The target was a DUF1659 domain-containing protein from Tissierellales: MSLKEYKYESKMKLEFDGGMDGDKQITKFKTYGNIKPDTDNEKFYQVAGSISALQSLPLLKVKRIEEIELEEE

The starting binder was a nanobody, numbered sequentially along its chain: DVQLVESGGGLVQPGGSLRLSCAASGFISSIVLMGWFRQAPGKEREFIGAIDLDDDMIFYAVSEKGRFTISRDNSKNTLYLQMNSLRPEDTAVYYCAAASVGRPGLRFTAYWGQGTLVTVSS

Every structure and every effect on binding described here was computed, not measured.

The first variant, L33→K + I58→L + F59→L, ranked worse than the starting design. Originally, the binder's L33 in CDR1 rested on target S50, while in CDR2, I58 made a backbone hydrogen bond to target N34 and F59 lay against the target helix at V47 and I51. The variant could not be placed reliably, so its contacts were unknown, but a lysine charge may have been costly to bury.

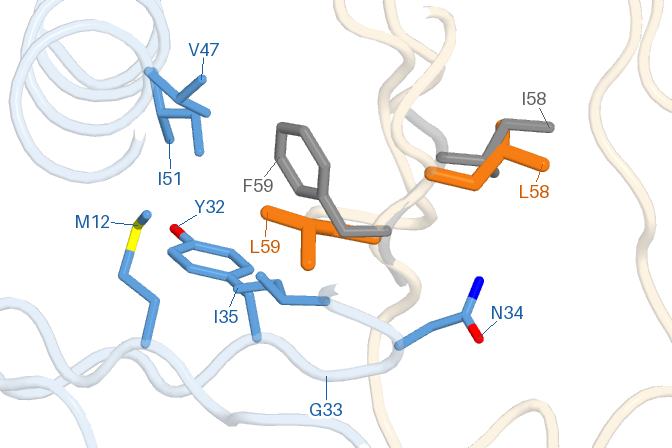
F59→L and I58→L, laid onto the earlier design's pose near target Y32, N34, V47 and I51, with old side chains gray, new ones orange and target residues blue. Each close-up shows one of several predicted models, with close polar atoms joined by dashes; a bond that most other predictions lack is treated as absent in the text.

D55→G + I58→T + F108→L scored above the start and became the best design so far. In CDR3, the smaller L108 kept target S50 and A53 but let go of G49. In CDR2, G55 lost a faint contact with target K43, and T58 lost the hydrogen bond to N34. Binder L33 now reached target I51, perhaps reflecting a closer fit, though no single change could be credited.

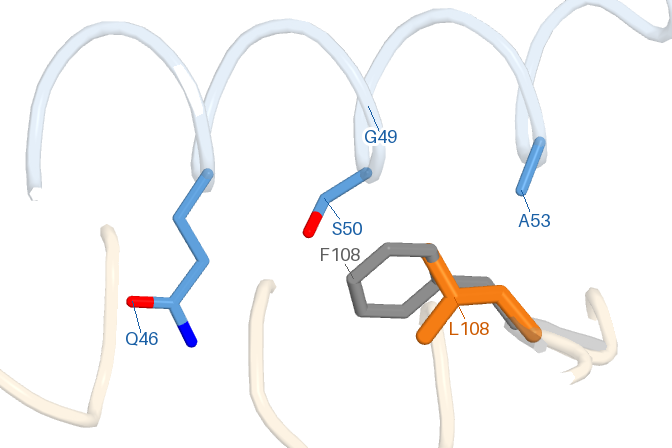
F108→L beside target G49, S50 and A53.

Next came L33→P + D52→R, which ranked far worse than that design and had no dependable pose. D52 in CDR2 had formed a salt bridge with target K43, so arginine probably replaced attraction with repulsion. Proline may also have distorted the binder's backbone beside target S50 and I51.

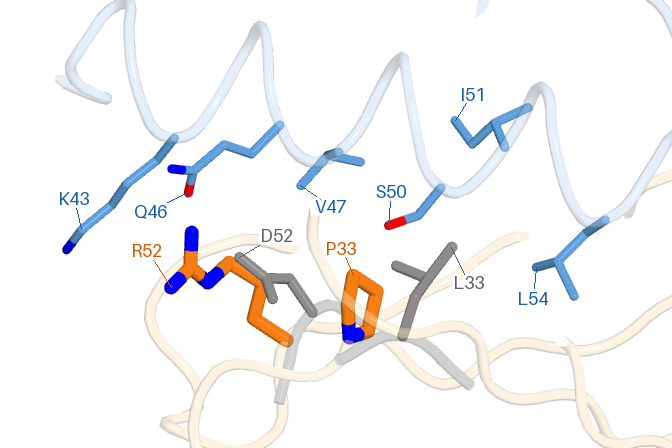
D52→R and L33→P near target K43, V47, S50 and I51.

D54→Y + F59→N scored far below the best design so far, and its position on the target was uncertain. Tyrosine removed the binder's other salt-bridging charge at target K43. Asparagine put a small polar group where a ring had covered target Y32, I35, V47 and I51, plausibly a poor match for that hydrophobic patch.

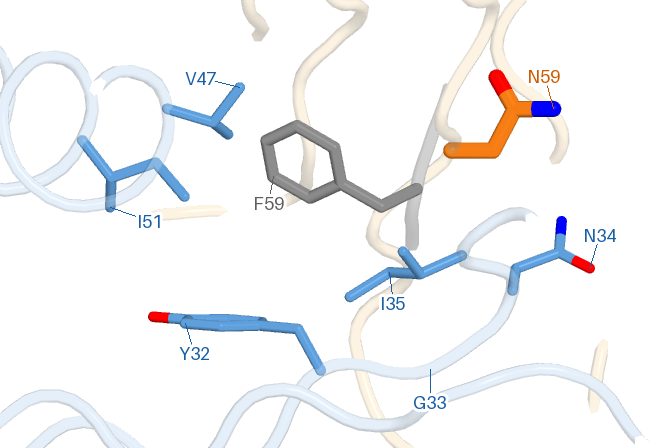
F59→N among target Y32, I35, V47 and I51.

With M57→F + A99→V, the binder ranked better, and both changes were carried forward. F57 in CDR2 kept methionine's contacts with target I35, T39, F44 and V47 and added K43. V99 in CDR3 held target S50 and L54 and added A53, while binder W112 took over from A110 against L54. Both new side chains apparently covered more of the helix, though their contributions could not be separated.

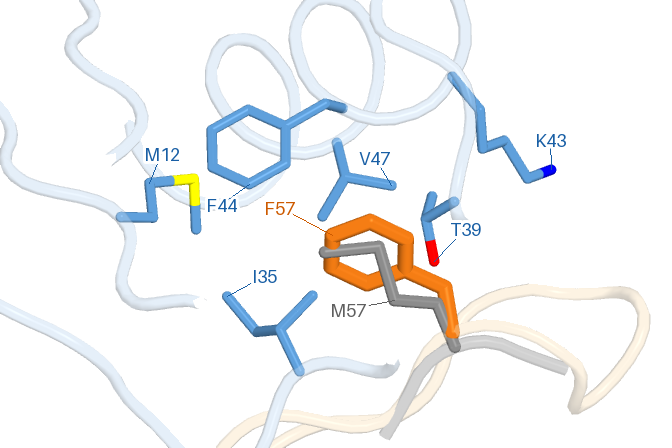
M57→F among target I35, T39, K43, F44 and V47.

F57→N + V99→A + P104→I scored far below this new best design, with no reliable pose. It removed the ring lying between target I35 and F44 and shortened the side chain that had reached A53. Lost hydrophobic packing seemed the likeliest cause, since P104 in CDR3 had made no lasting target contact.

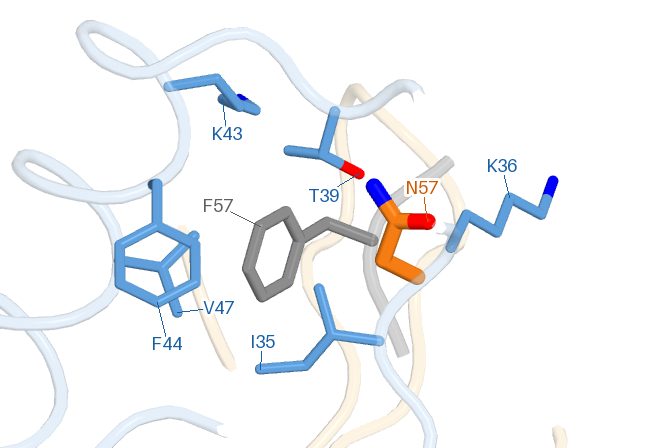
F57→N near target I35, T39, F44 and V47.

The variant V32→N + T58→I + S100→A ranked worse. Binder positions 32 and 58 only grazed the target before and after, and 100 stayed clear, so their own contacts explained little. Elsewhere, binder L33 and F47 lost target I51, and A97 lost target L54, suggesting an indirect shift.

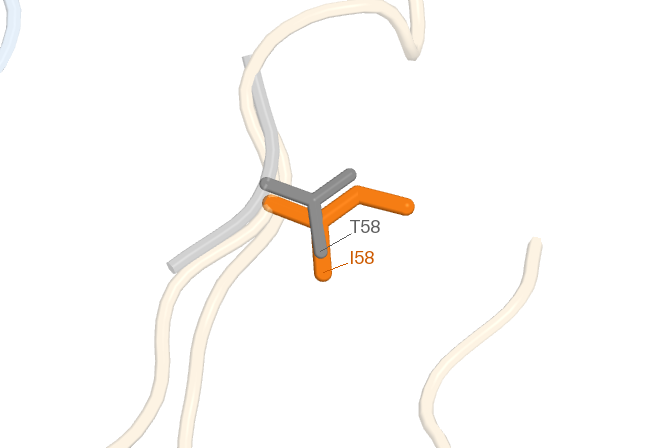
T58→I, with no target residue close enough to be drawn.

D52→T + F59→L + V99→L scored below the best design so far. Both leucines touched the same target residues as their predecessors, and T52 still lay against target K43, but without a salt bridge. Binder F37 gained target Q55, while L33, A97 and L108 each lost a contact on the helix. The missing charge and altered packing may both have mattered.

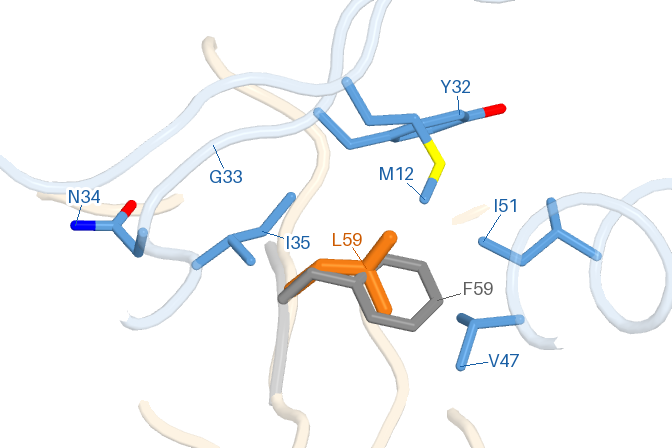
F59→L among target M12, Y32, I35, V47 and I51.

For T58→M + F59→Y + A110→I, the ranking was far worse, and no trustworthy pose emerged. Binder F59 had nestled among target M12, Y32, I35, V47 and I51, where a tyrosine hydroxyl might have lacked room or a hydrogen-bond partner. Isoleucine at CDR3 position 110 could also have crowded target A53 and L54.

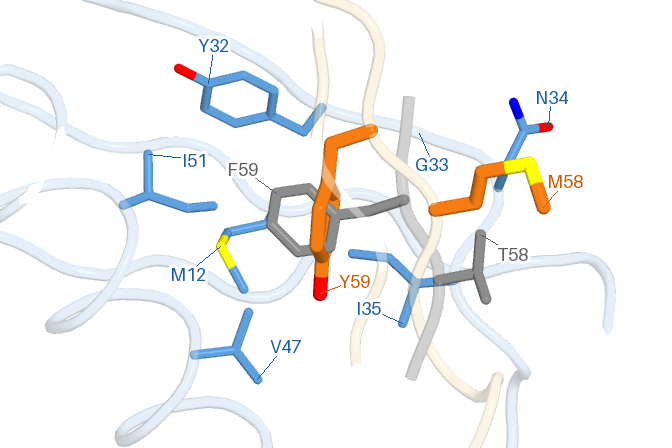
F59→Y and T58→M near target M12, Y32, N34, I35 and I51.

V32→L + A97→F + L108→S ranked about level with the best design so far and was not kept. In CDR3, F97 extended from target L54 to I51, whereas S108 only brushed target A53 and V99 lost its contact there. Binder L32 remained marginal, and the gains and losses may have cancelled.

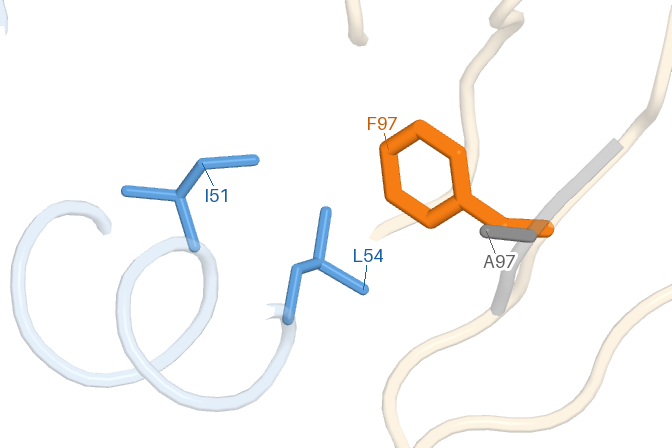
A97→F beside target I51 and L54.

D56→E + F59→G + L108→V ranked far worse. In CDR2, E56 gained a backbone hydrogen bond to target T39 and lay against K43, but G59 had no side chain to fill the hydrophobic patch. Binder V108 only skimmed target A53, and binder L33 and F47 lost I51. The missing ring probably outweighed the new contacts.

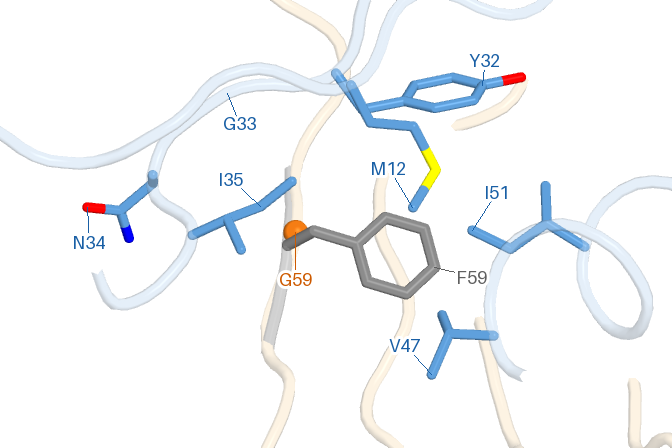
F59→G among target M12, Y32, I35, V47 and I51.

The combination D52→A + F59→W + V99→W scored far below the best design so far and could not be positioned with confidence. Alanine could not form a salt bridge with target K43, and the two tryptophans may have been too bulky for the spaces beside target I51 and L54.

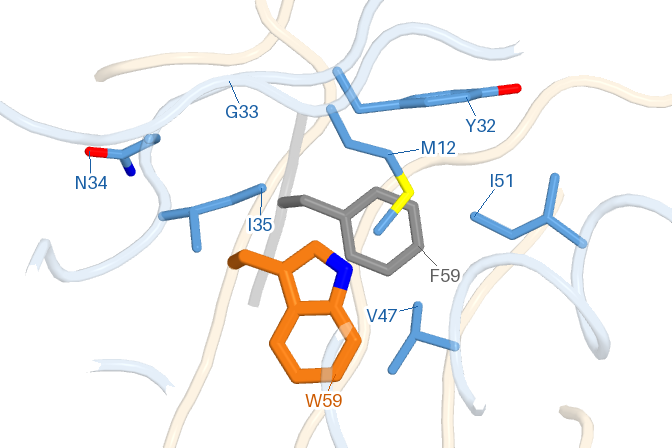
F59→W near target M12, Y32, I35, V47 and I51.

With D52→Y + D56→G, the binder ranked far worse. Y52 lay across target K43, V47 and S50, but the salt bridge was gone, and G56 lost a light touch on target K36. Other binder residues gave up contacts with target I51 and F44. Added bulk at 52 apparently could not substitute for charge.

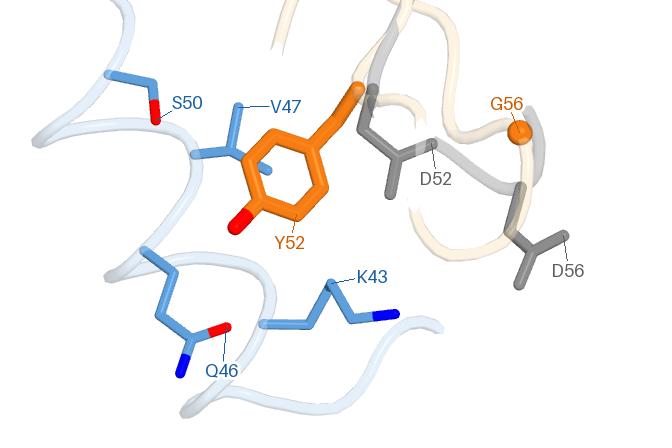
D52→Y and D56→G near target K43, V47 and S50.

D52→G + T58→R scored far below the best design so far. G52 made no stable contact, R58 merely brushed target G33, N34 and I35, and packing thinned at target I51, A53 and L54. This again suggested that the salt bridge to target K43 helped seat the binder.

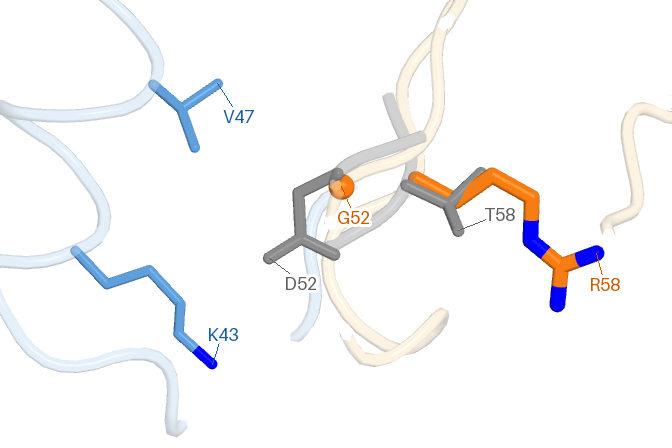
T58→R and D52→G with target K43 and V47.

Then L33→K + F57→L + A98→S ranked far worse, leaving no credible pose. Lysine put a charge where binder L33 had met target S50 and I51, and leucine offered less surface than the ring beside target F44. Either could have hurt, whereas A98 in CDR3 had hardly touched target L54.

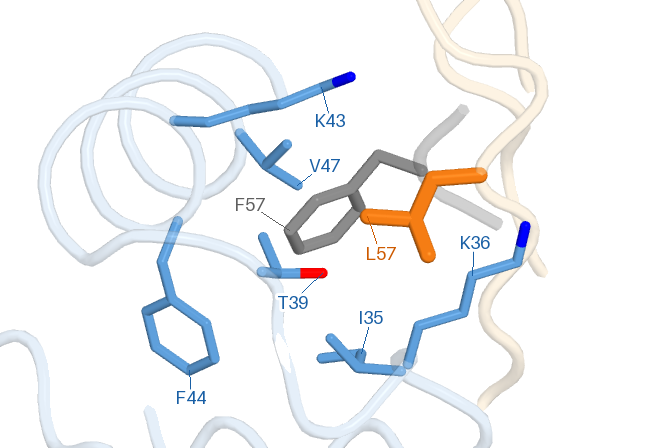
F57→L among target I35, T39, K43, F44 and V47.

I28→T + G102→D + A110→G scored above the best design so far and replaced it. Neither position 28 in CDR1 nor 102 in CDR3 had a lasting target contact before or after, and G110 grazed target A53 and L54 as alanine had. Binder L108 even lost its packing against A53, so the contacts did not explain the gain.

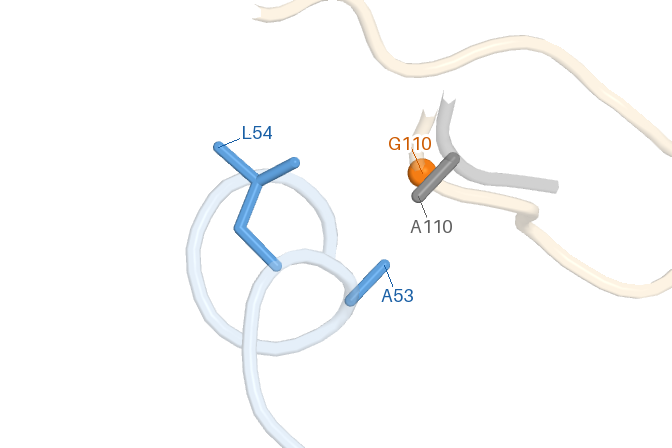
A110→G beside target A53 and L54.

Against that design, D54→E + F57→Y + G110→K ranked far worse, with its placement unresolved. Glutamate kept the charge facing target K43 but lengthened its reach, tyrosine added a hydroxyl in largely hydrophobic surroundings, and lysine brought bulk and charge near target A53 and L54. Any of these might have spoiled the fit.

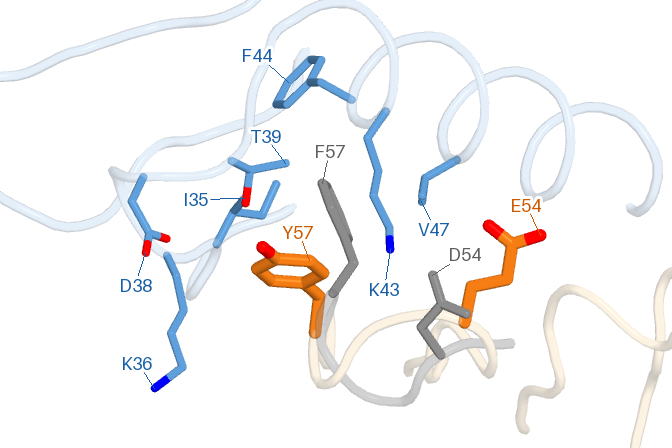
F57→Y and D54→E near target I35, T39, K43 and F44.

V32→L + F59→Y + V99→L scored far below the best design so far and gave no reliable pose. Each leucine had appeared earlier in a variant that kept a defined pose, whereas neither variant with binder Y59 had one. Suspicion therefore fell on a hydroxyl in the patch around target M12 and I51, although that change was never tested alone.

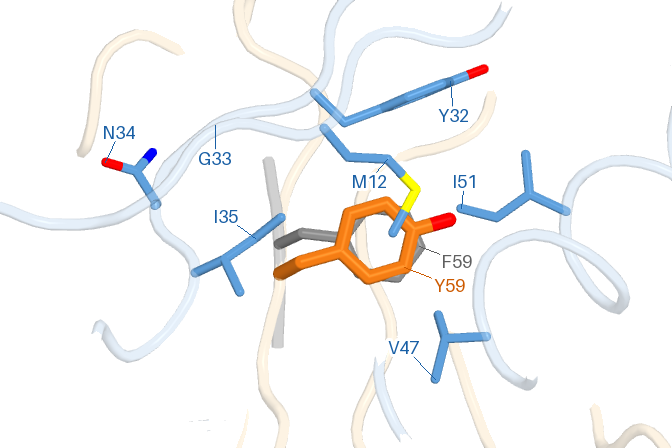
F59→Y among target M12, Y32, I35, V47 and I51.

The best design overall carried I28→T + D55→G + M57→F + I58→T + A99→V + G102→D + F108→L + A110→G. It ranked far better than the start, with a moderately confident predicted interface.

Its sequence was: DVQLVESGGGLVQPGGSLRLSCAASGFTSSIVLMGWFRQAPGKEREFIGAIDLDGDFTFYAVSEKGRFTISRDNSKNTLYLQMNSLRPEDTAVYYCAAVSVDRPGLRLTGYWGQGTLVTVSS

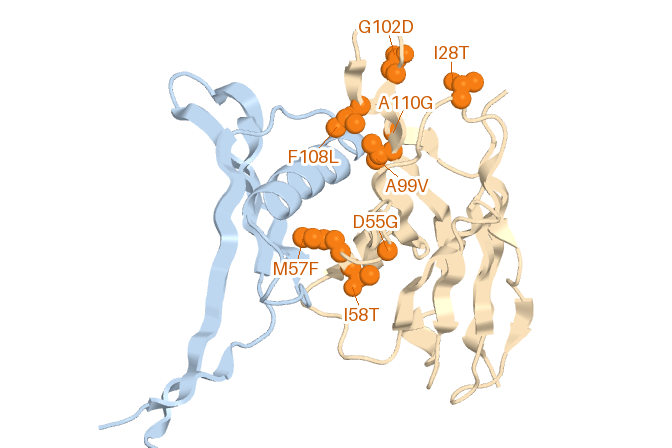
The whole final complex, with the target pale blue, the binder pale orange and side chains that differ from the start as orange spheres.

The predictions favored a binder built around CDR2, with phenylalanine at 57 against target I35, F44 and V47, another at 59 against target M12, Y32 and I51, and aspartates at 52 and 54 paired with target K43. Nonpolar binder residues L33, A97 and V99, with framework F37, F47 and W112, covered the target helix from S50 to L54. Binder Y60 and V62, never varied, met the target's strand, Y60 through a backbone hydrogen bond to G33.

The predictions disfavored variants that removed the charge at binder position 52, replaced D54, put lysine or proline at 33, or exchanged either CDR2 phenylalanine, even for tyrosine. Small residues appeared to suit 110, and 108 tolerated some trimming. Because changes always came in groups, each of these preferences remained an inference from recurring patterns.